# Side-chain changes in a minibinder against a Nodularia spumigena protein

The target is a protein from Nodularia spumigena that contains a type I restriction enzyme R protein N-terminal domain. Its site combines a helical surface with neighbouring loops and a strand.

Target sequence: MEAIKLPIRHNEVDIIATDKHGEIILIVEAKAQKLQTKSSAISQLKSYLNTLEANSAFAMLADLQEIGIFKVNDENEFKKILSLKTVDVLKYYDAEFPVKKIFDLYFITLLEAWLRDLAYHWKSVKPPASEELATIGLLDMIKEGDTYSQNDYDK

Starting 91-residue minibinder: QEEEERERKSEERLMRENNIKKLRRELKQDYYMFNRVERKLKKMKEEEEDGGDSSDEEEEEAEQMEKFLKRMLKDIQRLREVLEALQRKQQ

Here is the predicted structure of the unmutated complex.
């Protein structure tokens, strides 16, 4: 199977990150808005993990206020294991982030920039939230891996 | 004293070689990221032309992407200048 092609419908999630071996380690849903309630989006994330046969992977729900990271725990519960302030992460990639309207594709682009910085350090030696991601076991999996969005698939 | 000076110069050369290697790797990844964003912008502009009526929001989003590309280009140019300076000192 080709490394650039995912076997399942990836177009239902905004970003998929893989480790250096091509295994899915993170799926991302991004909403360029301030979500009032998140229960429906969280349930959708769990459903996406199941559809992708990646129930051991991390899941991220990012909106303009919070980047929440979820995982199925040892008791088979889908739980938020990390909460980051979106502005504290993304202002590093756009200093005007807190004061301008952010559109969906651009929001996804900023998140991709952060995830690739975590993997390859294209902008920083220690990207935002590196210690927090290391503590939950995600950072080491991201390093030297790839990220994919709708524009990165073969046409 | 002479041995200490030789060790110091050898350490400086190794440090410079390592910095050059790290910077080349960083520039490669900067170009990868730049190309991904540029491709997204190109697709956005193609959709505006095909749609006939672009909204103000679509134009604003494209502007955000263009500004991001310009910032990346400035970072790339700065890193290239640092690399070139290090390479001149290496010879």

Each design alters the incumbent, the best binder so far. All structures and effects on binding are computed, and none has been checked by experiment.

## Design 1: E57K+M72R

In binder helix 2, E57 forms a salt bridge with target K101 and touches F103, while M72 rests on target W122. With both changed, predicted binding is weaker. K57 has no stable partner, R72 only grazes target Y93 and D94, and the binder shifts. Losing either the charge pair or the tryptophan contact could be responsible.

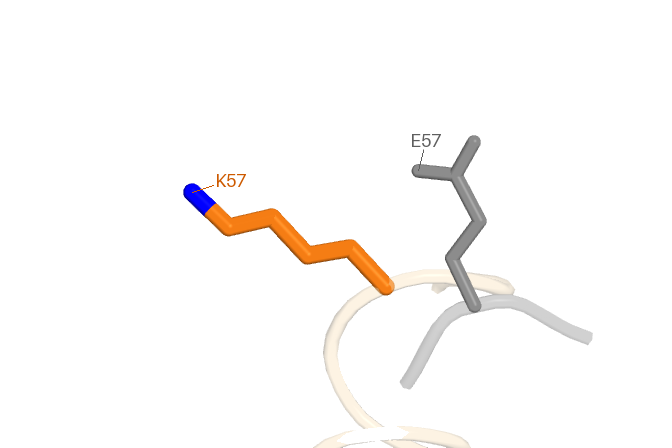
E57K with the old binder laid onto the new pose, the old side chain gray and the new orange; target residues, blue in close-ups, are too distant to draw here. Dashes in these pictures mark polar contacts in a single prediction; the discussion ignores those that don't recur across predictions.

## Design 2: Q64W

Q64, in helix 2, hydrogen-bonds to the backbone of target K101 and lies against F103 and Y106. Tryptophan here is predicted to be harmful. The binder cannot be placed reliably, possibly because the bulky ring does not fit where the slim amide did.

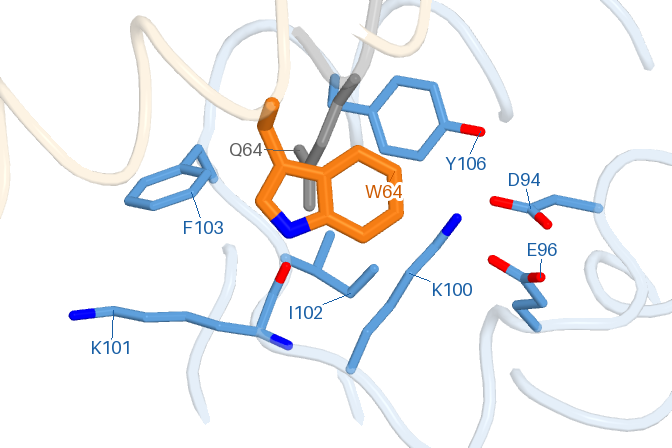
Q64W near target K101, F103 and Y106.

## Design 3: E61R

E61, also in helix 2, touches target F103 and hydrogen-bonds to the L105 backbone. Predicted affinity falls sharply with arginine. No dependable binding geometry emerges. A carboxylate can accept hydrogen bonds from backbone amides at the start of a target helix, a role arginine presumably cannot fill.

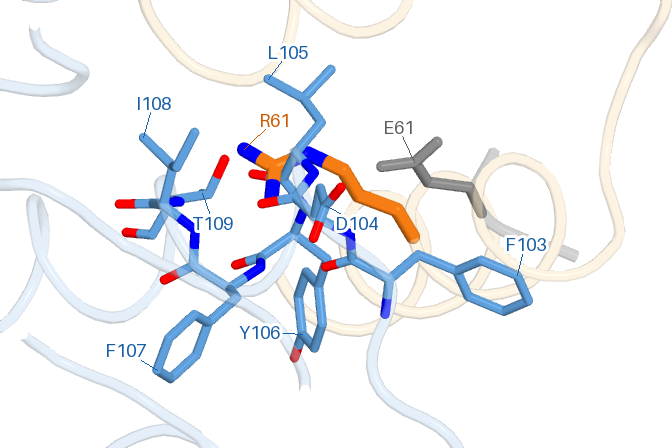
E61R laid onto the earlier pose, beside target F103, L105 and Y106.

## Design 4: E57D

This change shortens the binder acid that meets target K101 and F103. It is predicted to be harmless, without displacing the incumbent. D57 keeps both contacts, suggesting that either acid can reach.

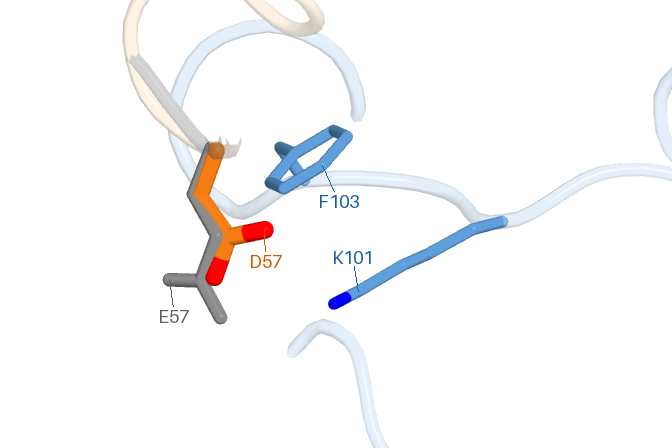
E57D with target K101 and F103.

## Design 5: E26R+K43R

In helix 1, E26 brushes target H121 and W122, and K43 brushes target N151 and K155. Predicted binding stays about level, and neither arginine is kept. R26 hydrogen-bonds to the backbone of target H121 and K123, and R43 pairs with target D154. These added contacts may be too exposed to water to contribute much.

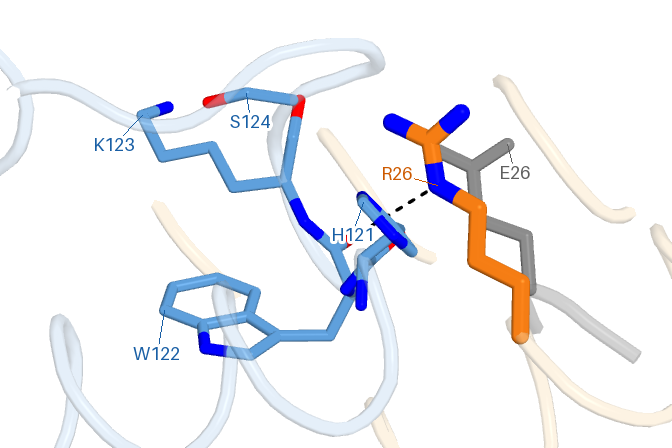
E26R beside target H121, W122 and K123.

## Design 6: K40E+F68M

K40 in helix 1 touches target L105 and forms a salt bridge with E112; F68 in helix 2 covers target Y106, T109 and L110. The modelled interaction gets much weaker, and the binder's placement becomes uncertain. Repulsion from target E112 and loss of aromatic packing are both plausible causes, which this pair cannot separate.

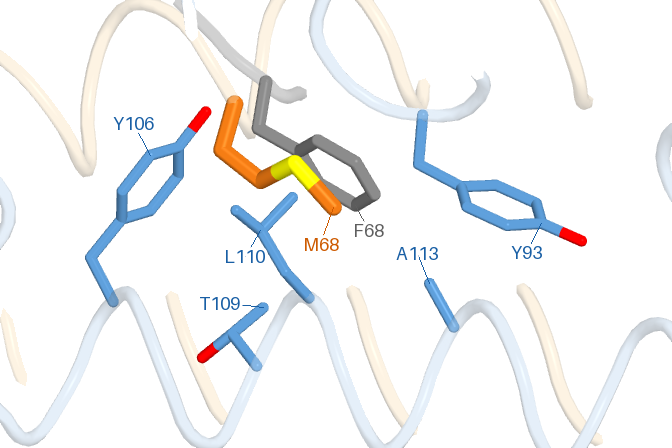
F68M among target Y106, T109 and L110.

## Design 7: Q29E

Q29, in helix 1, leans on target Y120. The predicted effect of glutamate is neutral, so the incumbent stands. E29 keeps that contact and adds a salt bridge to target R116, whose benefit may be offset by the cost of stripping water from the charges.

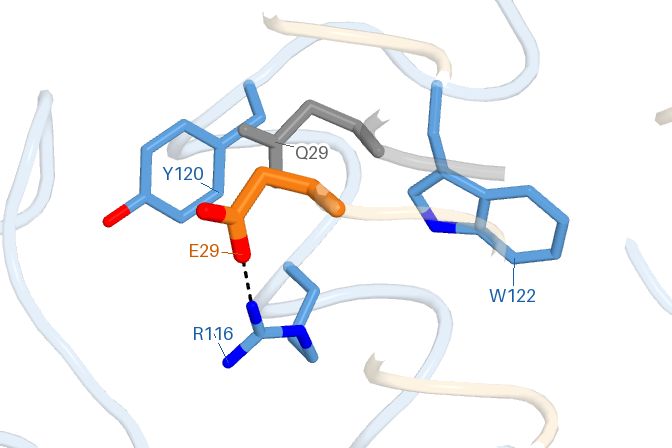
Q29E with target R116, Y120 and W122.

## Design 8: Q64R

Arginine replaces the glutamine that meets the target K101 backbone, F103 and Y106. Predicted affinity falls. R64 preserves the backbone bond and the Y106 contact and pairs with target D94, but leaves F103. Binder K67 also ends up near target K100, so lost packing and repulsion may outweigh the new salt bridge.

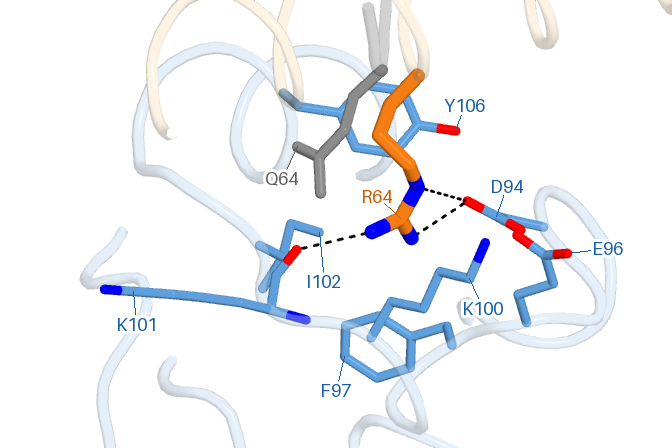
Q64R near target D94, K100, K101 and Y106.

## Design 9: A62L+M65L

In helix 2, A62 has no lasting target contact, while M65 sits against target Y106 and T109. Predicted binding is stronger, and this design becomes the incumbent. L62 still lacks a target partner, and L65 meets target L105 and Y106. Binder Y32 and Q64 gain hydrogen bonds to the target backbone, while some packing elsewhere is lost. Leucine may fit better at 65 or steady the binder at 62; neither change is tested alone.

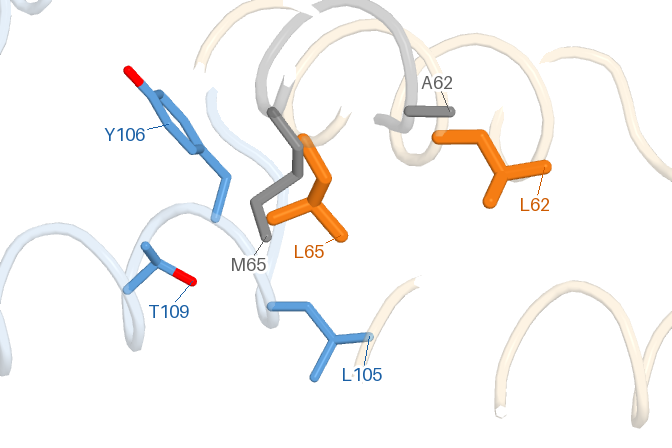
A62L+M65L with target L105, Y106 and T109.

## Design 10: Q64M

Binder Q64 now hydrogen-bonds to the backbone of both target K101 and F103, while touching F103 and Y106. The predicted effect of methionine is strongly negative. M64 lies against target K100, F103 and Y106 but makes neither bond, suggesting that packing alone cannot replace the amide.

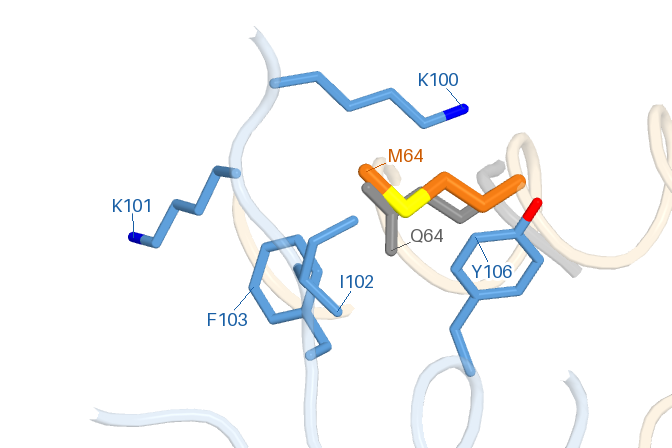
Q64M beside target K100, F103 and Y106.

## Design 11: K40G+D75E

In the incumbent, K40 hydrogen-bonds to target T109, and D75 in helix 2 pairs with target K123. Predicted binding is far weaker after the double change. G40 makes no stable contact, and E75 rests on target W122 without the salt bridge. Glycine may loosen helix 1, and the longer acid may be poorly placed for the lysine.

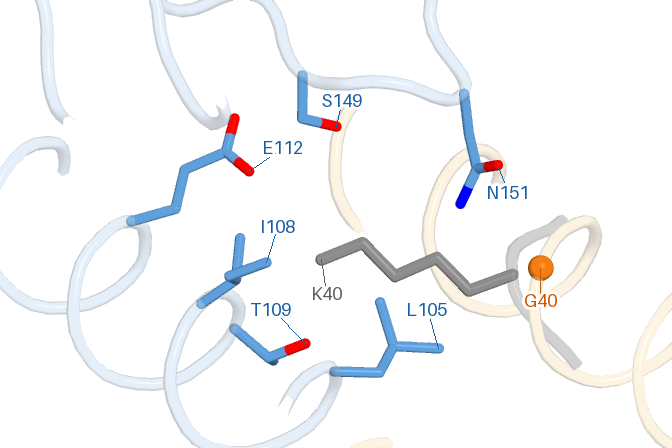
K40G near target L105, T109 and E112.

## Design 12: R36E

R36, in helix 1, forms salt bridges with target E112 and D152 and hydrogen-bonds to S149 and the T147 backbone, though it lies near target R116. Reversing its charge is predicted to be harmful. E36 loses those bonds and faces the same two acids, which probably repel it.

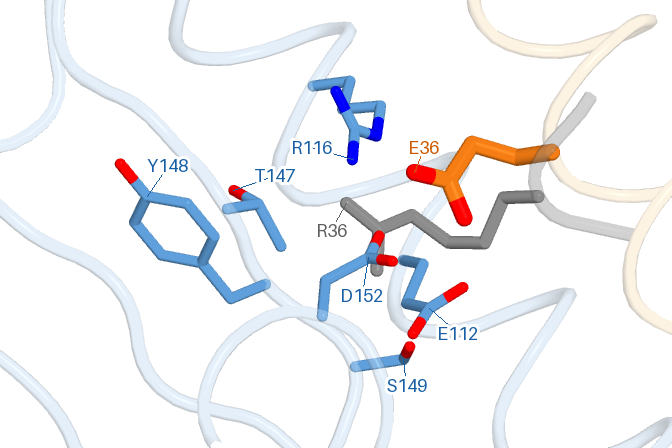
R36E with target E112, R116, T147 and D152.

## Design 13: M33F

M33, in helix 1, lies across target E112, A113, R116 and W122. Predicted affinity rises greatly, and M33F joins A62L+M65L in the incumbent. F33 touches target E112, A113 and R116, and binder V37 regains contact with target T109. The contacts alone do not explain the gain, but the rigid ring may better fill the space over the small alanine.

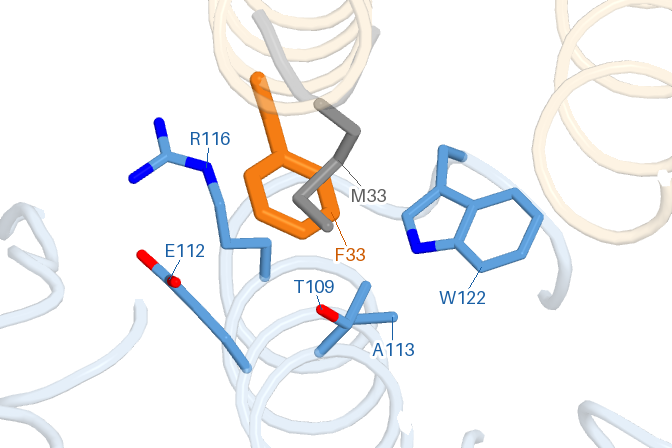
M33F among target E112, A113, R116 and W122.

## Design 14: R25Y

R25, in helix 1, has no persistent target partner. With tyrosine, the modelled interaction gets much weaker. Y25 only skims target E144 and G145, while binder E26 and E61 lose packing against target H121 and L105, respectively. These small shifts leave the size of the loss unexplained.

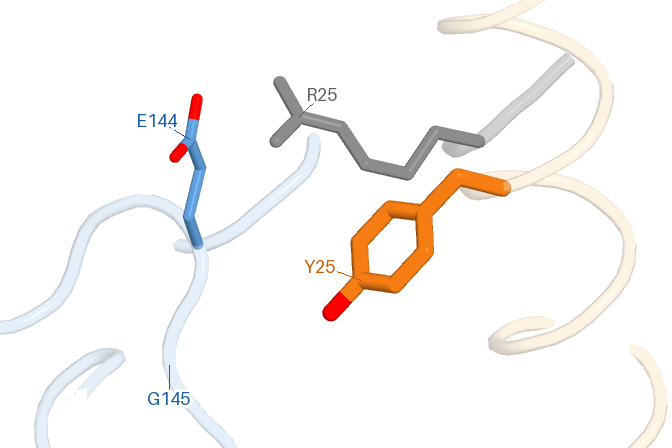
R25Y near target E144 and G145.

## Design 15: E26R+E61G

E26 now touches target Y120 and H121; E61 contacts target F103 and hydrogen-bonds to the backbone of L105 and Y106. The combined predicted effect is negative. R26 bonds to the target H121 backbone, while G61 merely grazes target F103. Since E26R was tolerated in design 5, losing the E61 bonds is the likelier cause, though it is not isolated.

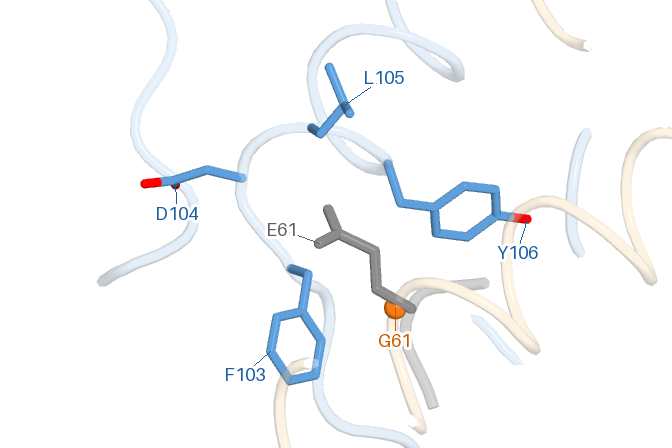
E61G beside target F103, L105 and Y106.

## Design 16: K40I

Binder K40 now rests on target L105. Predicted affinity hardly moves with isoleucine, and the change is not carried forward. I40 touches target N151 instead, suggesting that a positive charge is dispensable here in this incumbent.

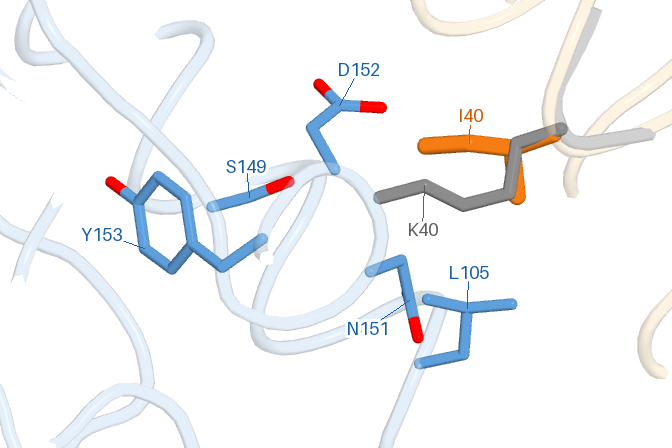
K40I with target L105 and N151.

## Design 17: Y32D

Y32, in helix 1, lies against target R116. Predicted binding is weaker with aspartate. D32 scarcely reaches that arginine, so the ring's broad surface probably serves better than an opposite charge on a short side chain.

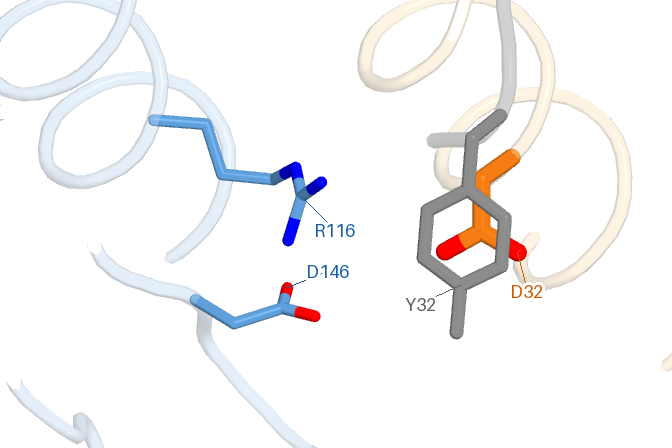
Y32D near target R116 and D146.

## The final design: M33F+A62L+M65L

Design 13 is the overall best, with far stronger predicted binding than the start and a confidently modelled interface.

Final sequence: QEEEERERKSEERLMRENNIKKLRRELKQDYYFFNRVERKLKKMKEEEEDGGDSSDEEEEELEQLEKFLKRMLKDIQRLREVLEALQRKQQ

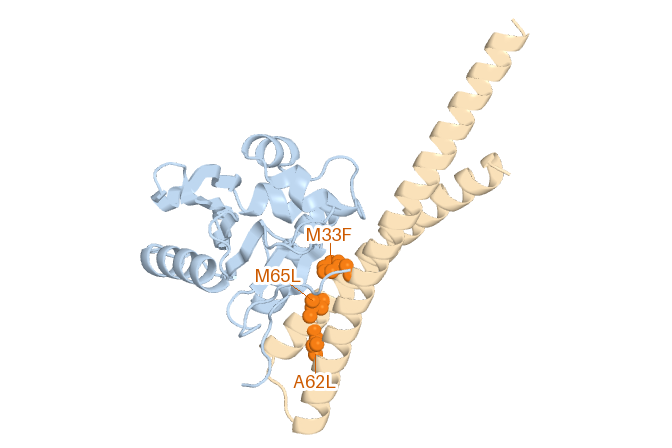
The final complex, with the target pale blue, the binder pale orange and the side chains of M33F+A62L+M65L as orange spheres.

## What the predictions favor

The predictions favor a hydrophobic centre on the binder. An aromatic ring at 33, over target A113, gives the clearest gain. Leucine at 65 meets target L105 and T109, although its support comes only together with L62. Binder F68 spans target Y106 to W122, and M72 and L79 also touch that tryptophan, but their individual contributions are untested.

Around this centre, the models prefer polar groups of the right shape: glutamate at 61 and glutamine at 64 for the target backbone, and arginine at 36 for target E112. Tyrosine suits 32, either acid serves at 57, and 29 and 40 allow some variation. Binder R25 is worth retaining, for reasons the contacts do not reveal.

The predictions argue against reversing the charge at 36 or 61, putting tryptophan, arginine or methionine at 64, and replacing the ring at 32 with aspartate. Glycine in the interface helices is suspect, though seen only in paired changes. Extra salt bridges at the rim bring no predicted gain in these designs.